Side-chain changes in a minibinder modelled against CheW

The site on the purine-binding chemotaxis protein CheW from Bacillota posed a problem of mixed chemistry. Hydrophobic side chains on its strands and loops lay among polar and charged groups, so a binder had to cover nonpolar surface while leaving those groups with water or a suitable partner. All structures and effects described here were computed, and none came from a binding measurement.

Target sequence: MSENQLVVFRLGGEEYGIDILVVKEIIRYRKTVKLPECPDFVEGIINYRDSIVPILDLNKRFKLGGKETGDSTRVIIVGIGGLNGRQVGFMVDEVEEVLRLDEACIEEPPETVASSMDRQFIRGVGKLEGRLIIILDIEKVLSETEKAHLQEISE

Starting sequence of the 92-residue binder: SRKEFIRELEKELKKRLVEKYTKEAIERGVLPPEKVKEFQRILRKLIKQFAEIVAIFAKHGVKEYFGAAEEAFGKVAEMQIEEYREEQRRKQ

Backbone model:
């Protein structure tokens, strides 16, 4: 099968996608327990199904503009090998749809795309009539978040 | 190291908080004696996960952070007790 199914969501007025296979659930935003002295993109943690799940504000993680938390705000719970196999929640402005794209509609990101977001986080770009969907490499996003944090901490 | 920080934080939180919140849950009447070991197992699991997350995201990962971490996990423990209270209400 050459089709990819993406959860499409918005950050700062742009459309992003992640592979539905890593998505465990999409929930409404809920109050988090704040962690003091963490980077500003760490919204906090929640207790989700008897597990601690950190919530990352992707607008802040990628240094994008965004809306304040509101009725459309969603948390996309993902689960993969990143962060020692834990679940992570991505706080996003809103979730649009689940979209199927043929692999032929997915292009390599242009060299000039990395102005406000590191190109290494981008798996590809899906093009639909009038829409451009930035497809994220979730394992890379999670692993680079961990690496960047460790570089700030002297060993 | 990061692993040493996780072990120390995990050990300290388990030492300080598991018995404390077990007693509070019992005193609040939401934790029957036969569920105590399960409750404590869940708290220890949550403490381990919490320590790992703190080690990843806290800017400095130093010992002065332990007090703030204890306070933050206390809020998680309160949420766990309240979830258990609501579960008990549904069974009644």
């Amino acid at each position: 099968m050459s089709e990819n199914q993406l959860v499409v969501f918005r950050l700062g007025g742009e459309e992003y996608g992640i592979d539905i296979l890593v998505v465990k659930e999409i929930i409404r935003y809920r109050k988090t327990v704040k962690l003091p002295e963490c980077p500003d993109f760490v919204e906090g943690i929640i207790n989700y199904r008897d597990s601690i799940v950190p919530i990352l504000d992707l607008n802040k993680r990628f240094k994008l503009g965004g809306k304040e938390t509101g009725d459309s705000t969603r948390v996309i719970i993902v689960g993969i090998g990143g962060l020692n196999g834990r679940q992570v929640g991505f706080m996003v402005d809103e979730v649009e749809e689940v979209l199927r794209l043929d692999e032929a509609c997915i292009e390599e990101p242009p060299e000039t795309v990395a102005s406000s977001m590191d190109r290494q986080f981008i798996r590809g770009v899906g093009k639909l009539e009038g829409r451009l969907i930035i497809i994220l490499d979730i394992e890379k996003v999670l692993s680079e978040t961990e690496k960047a944090h460790l570089q700030e901490i002297s060993e | 190291s990061r692993k040493e920080f996780i072990r120390e934080l995990e050990k300290e939180l388990k030492k300080r908080l598991v018995e404390k919140y077990t007693k509070e849950a019992i005193e609040r009447g939401v934790l029957p004696p036969e569920k105590v070991k399960e409750f404590q197992r869940i708290l220890r699991k949550l403490i381990k996960q919490f320590a790992e997350i703190v080690a990843i995201f806290a800017k400095h990962g130093v010992k002065e952070y332990f007090g703030a971490a204890e306070e933050a996990f206390g809020k998680v423990a309160e949420m766990q007790i309240e979830e258990y209270r609501e579960e008990q209400r549904r069974k009644q």

Each candidate was made from the best design so far and compared with it. All changes were in the binder.

With L46K, in helix 2, computed binding went up, and the change was kept. Leucine had rested against target S51 and I52. Lysine preserved those contacts, reached target D50 and hydrogen-bonded to target N47. Its methylene chain probably stood in for leucine, while its amine suited the polar, acidic surroundings.

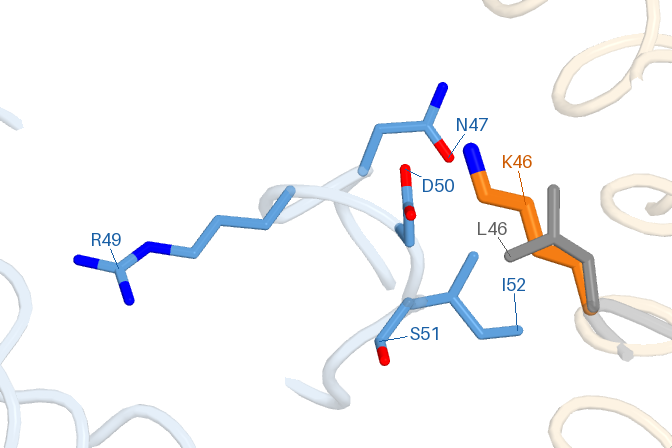
L46K beside target N47, D50, S51 and I52, with the old side chain gray, the new one orange and target residues blue. Here and below, any dashes link polar atoms that lie close in one sampled model; a bond that most other predictions lack is treated as absent in the text.

R2Q+E83S left predicted binding about the same and was not retained. Glutamine in helix 1 touched target L150 as arginine had, whereas serine in helix 3 gave up the glutamate's hydrogen bond to target N47. That bond appeared dispensable, although the changes could have offset each other.

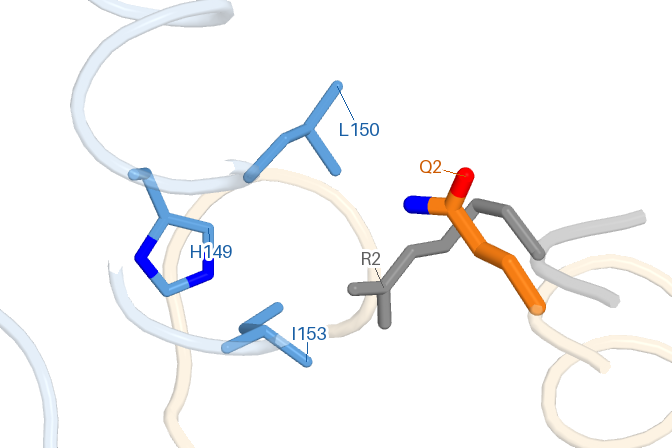
R2Q with target H149, L150 and I153.

A58Q, in the loop after helix 2, was computed to be neutral and was set aside. Glutamine added a hydrogen bond to the backbone of target P36, but binder Y65 lost its own bond to that residue, suggesting an exchange with no net gain.

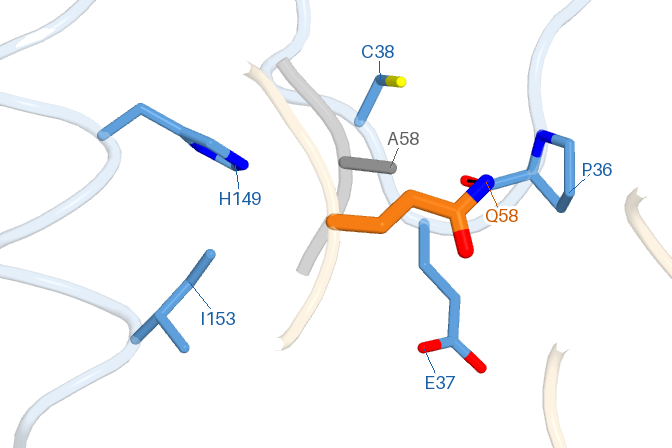
A58Q with target P36, E37, C38 and H149.

A72L+K75I gave a better predicted binder and was carried forward. Both changes lay in helix 3. Alanine had only grazed the target, whereas leucine settled against target V33, I45 and I52. Isoleucine at position 75 largely gave up the lysine's contact with V33. Fuller burial of the hydrophobic patch was a plausible cause, though this candidate did not separate the changes.

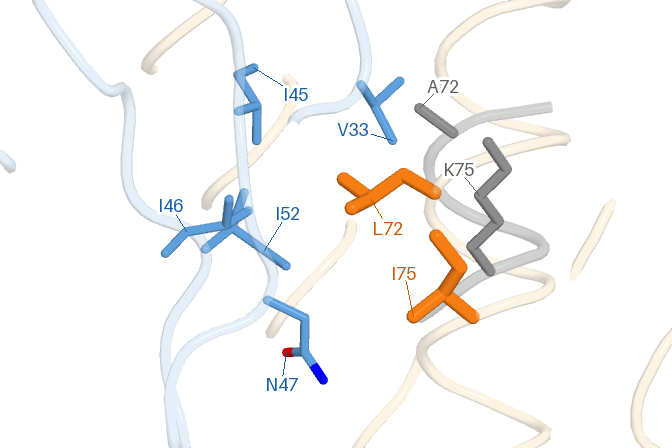
A72L+K75I near target V33, I45 and I52, with the old binder laid onto the new pose.

The predicted effect of E71R, in helix 3, was negative, and glutamate stayed. It had lain against target V33, while arginine found no lasting contact. Binder K59 also lost its contact with target H149 and its salt bridge to target E152, so the charge reversal may have disturbed the fit some distance away.

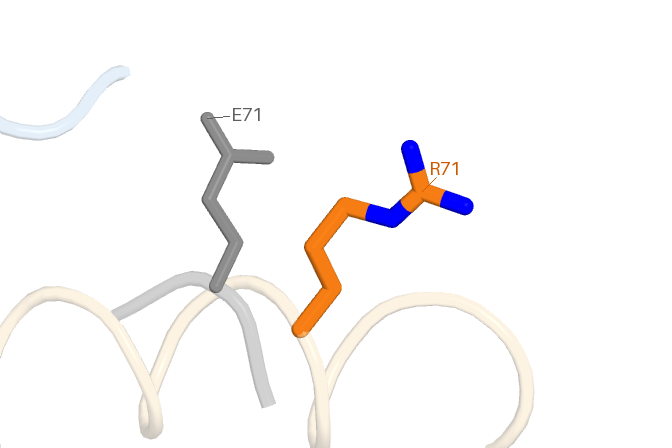
E71R, with the old binder laid onto the new pose and no target residue near enough to draw.

I56P+L72F made little difference to computed binding and was not adopted. Phenylalanine kept the leucine's partners and extended to target I46 and N47. Proline replaced a loosely engaged isoleucine in helix 2 and made a backbone hydrogen bond to target H149. The patch seemed to have room for an aromatic ring, although any benefit could have been masked by the cost of proline in a helix.

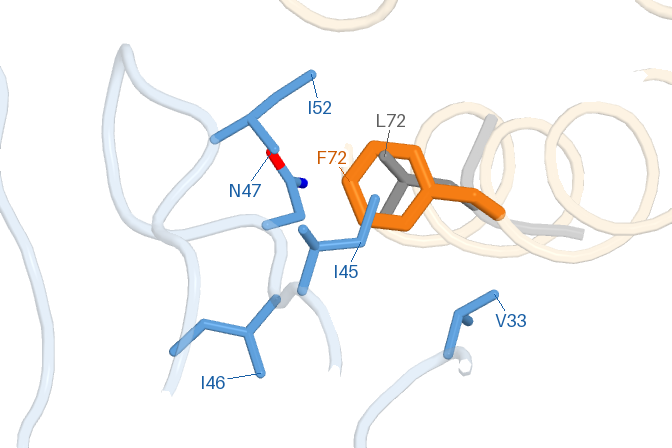
L72F with target V33, I45, I46, N47 and I52.

E71H was predicted to bind worse and was discarded. Histidine touched target V33 just as glutamate had, and binder Y65 gained contact with target L35, so the contacts did not explain the result. Together with the arginine variant, it suggested that negative charge was useful at this position.

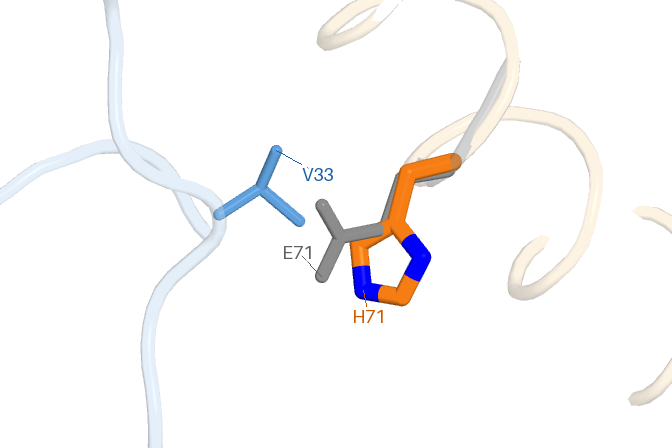
E71H beside target V33.

With F57L+A68E, computed binding went down sharply, and neither change was kept. Phenylalanine in helix 2 had contacted target C38, V42 and H149, with a backbone hydrogen bond to H149, whereas leucine held only V42. Glutamate in helix 3 pressed against target P36, which alanine had merely brushed. Lost aromatic packing and a carboxylate beside nonpolar surface could both have contributed.

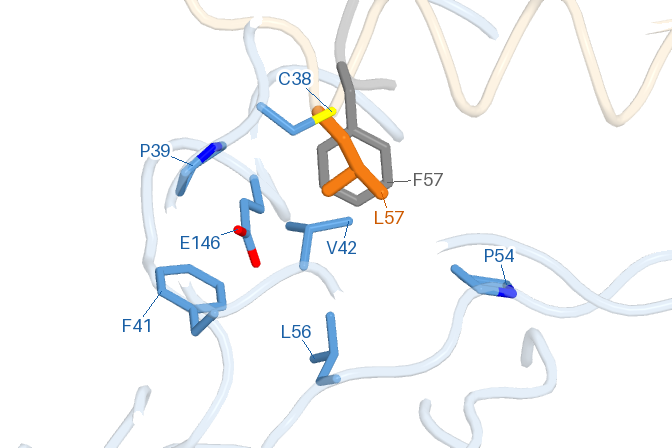
F57L among target C38, F41, V42, P54 and L56.

I56A+E64K was computed to be favorable and became the best design so far. Alanine fitted against target E146, H149 and L150, where isoleucine had made only glancing contact, and binder I53 and F57 gained target L150 and F41, respectively. Lysine in helix 3 formed a salt bridge with target E37, although binder K59 lost its bridge to target E152. The smaller residue may have let helix 2 sit closer while the charge reversal complemented an acidic loop, but their shares were not resolved.

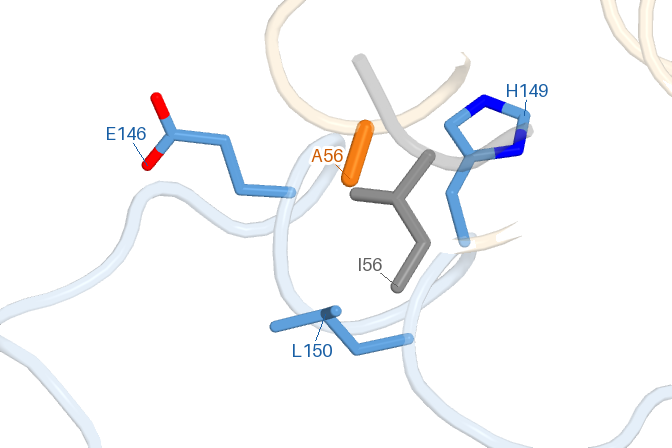
I56A with target E146, H149 and L150.

K46Y+A55Q was a much poorer predicted binder and was dropped. Tyrosine reproduced the lysine's contacts, including hydrogen bonds to target N47 and the backbone of target R49, and glutamine in helix 2 added a backbone bond to target H149. However, binder I53, A56 and F57 lost target L150, H149 and F41, respectively. Removing the positive charge or unseating helix 2 may have outweighed the preserved bonds.

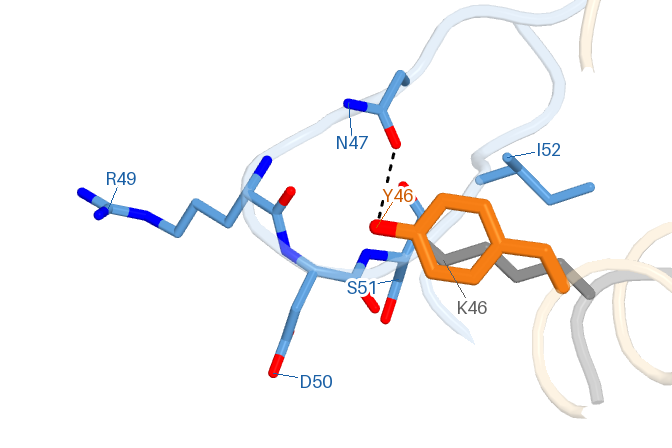
K46Y with target N47, R49, D50, S51 and I52.

The loop changes A58K+K59R had a strongly negative predicted effect and were rejected. Old and new side chains alike only skimmed the target around E37, offering no local explanation. Elsewhere some contacts formed, but binder I53, E71 and L72 parted from target L150, V33 and I45, respectively, possibly reflecting a shifted pose.

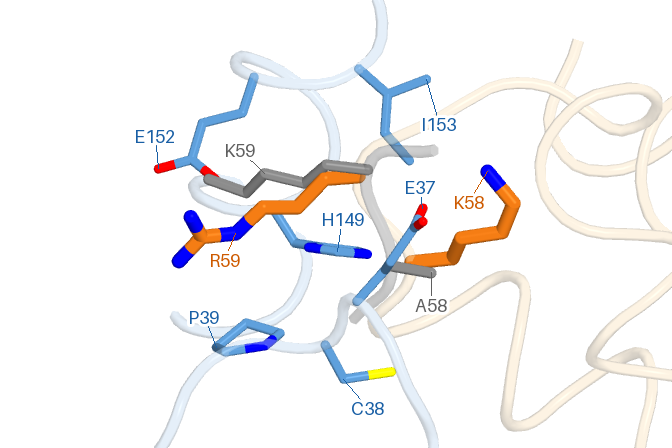
A58K+K59R near target E37, C38, P39, H149 and I153.

K46E+L72I was computed to be unfavorable and was not kept. Glutamate lost the lysine's hydrogen bonds and brought negative charge close to target D50. Isoleucine retained target V33 and I45 but exchanged target I52 for I46. Charge repulsion was a likely contributor, though a cost from the β-branched isoleucine could not be excluded.

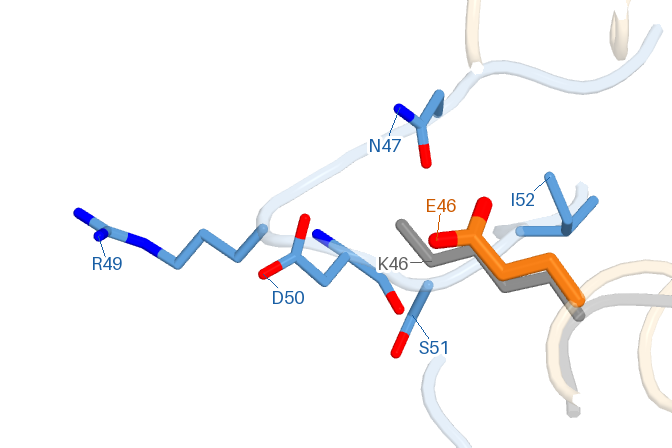
K46E with target N47, R49, D50, S51 and I52.

The reversion L72A made computed binding go down, so leucine remained. Its packing against target V33, I45 and I52 gave way to marginal contact with target V33, K34 and P36. Because binder I75 was unchanged, this candidate isolated a contribution from leucine, most likely its reach into the hydrophobic patch.

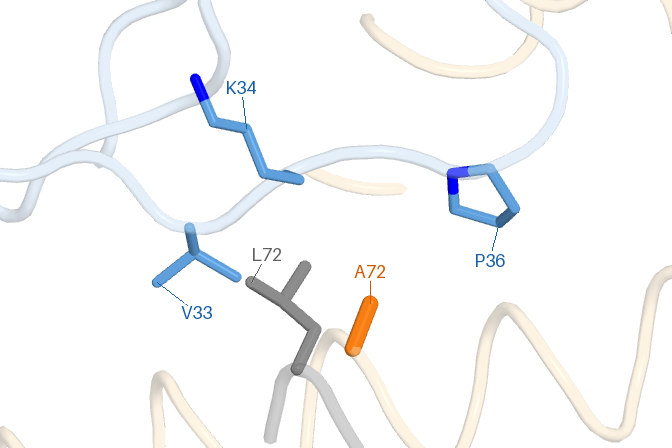
L72A near target V33, K34 and P36, with the old binder laid onto the new pose.

Q49K+F57V, both in helix 2, was predicted to bind worse and was set aside. Lysine still touched target I52 but lost the glutamine's hydrogen bond to its backbone and the contact with target S51. Phenylalanine had been surrounded by target F41, V42, P54, L56, L142, E146 and L150, of which valine reached only V42. The result was consistent with a pocket that preferred a large ring, although the lost hydrogen bond might also have mattered.

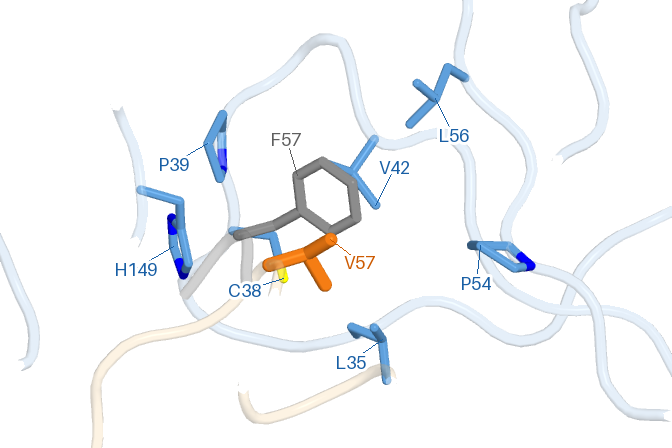
F57V among target C38, V42, P54, L56 and H149.

I53R+M79I gave a poorer predicted binder and was not retained. Isoleucine in helix 2 had spanned target I45, I52, P54 and L150. Arginine kept the packing with P54 alone and hydrogen-bonded to the I52 backbone. In helix 3, the new isoleucine scarcely reached target N47, which methionine had contacted. The new bond probably did not repay the cost of a charge on nonpolar surface, but neither change was tested alone.

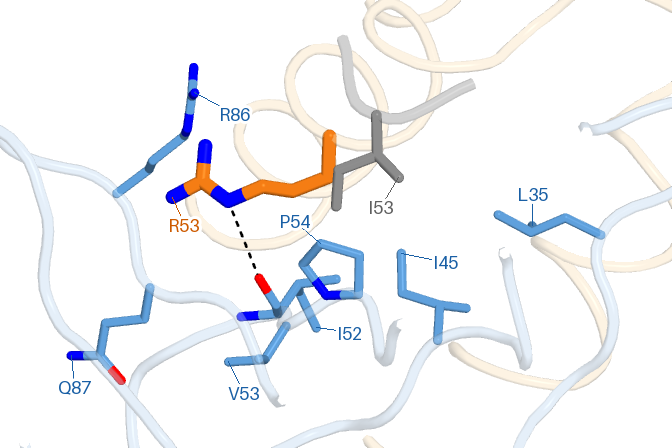
I53R with target L35, I45, I52 and P54.

K46Y on its own was computed to be strongly unfavorable, and lysine was retained. Tyrosine still lay against target D50, S51 and I52, but here lacked the hydrogen bonds to target N47 and R49, and binder I53 lost target I45 and L150. Tyrosine was thus sufficient for a large predicted loss without A55Q. Since the tyrosine candidates fared poorly with or without those bonds, lysine's charge and slender, flexible shape probably mattered more than hydrogen bonding alone.

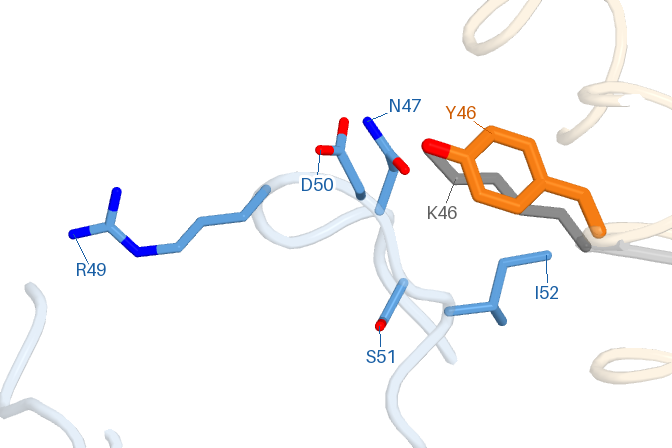
K46Y beside target N47, R49, D50, S51 and I52.

The best design overall carried L46K+I56A+E64K+A72L+K75I. It was predicted to bind far better than the starting design, and its interface was modelled with confidence.

Final sequence: SRKEFIRELEKELKKRLVEKYTKEAIERGVLPPEKVKEFQRILRKKIKQFAEIVAAFAKHGVKKYFGAAEELFGIVAEMQIEEYREEQRRKQ

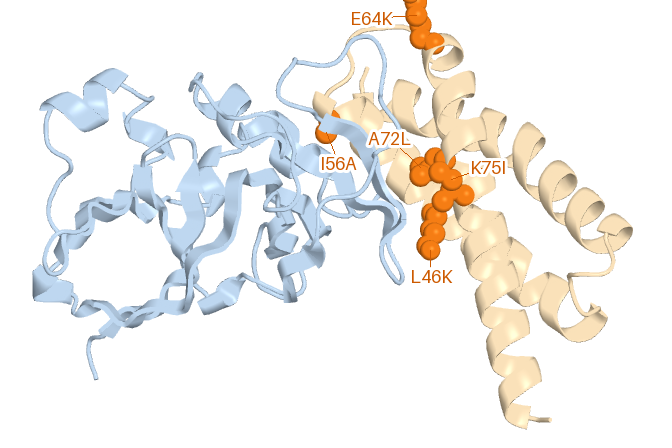
The final complex, with the target pale blue, the binder pale orange and side chains that differ from the start as orange spheres.

The predictions favored a hydrophobic center presented by binder helices 2 and 3. Binder F50 and I53 covered the surface around target I45, F57 occupied the pocket lined by target F41, V42, P54 and L56, and L72 reached target V33, I45 and I52. Position 72 called for a substantial nonpolar side chain, with leucine preferred to alanine. Around this center, the predictions favored lysine at binder position 46 beside target N47 and D50, and glutamate at position 71, while binder Q49 supplied a hydrogen bond to the target backbone. Alanine at position 56, against the target helix, and lysine at position 64, opposite target E37, were favored as a pair.

The single changes to avoid, according to the predictions, were tyrosine at binder position 46, arginine or histidine at 71, and alanine at 72. Paired changes argued less directly against an acid at 46, a smaller aliphatic residue at 57, a charge at 49, 53 or 68, and A58K+K59R in the loop.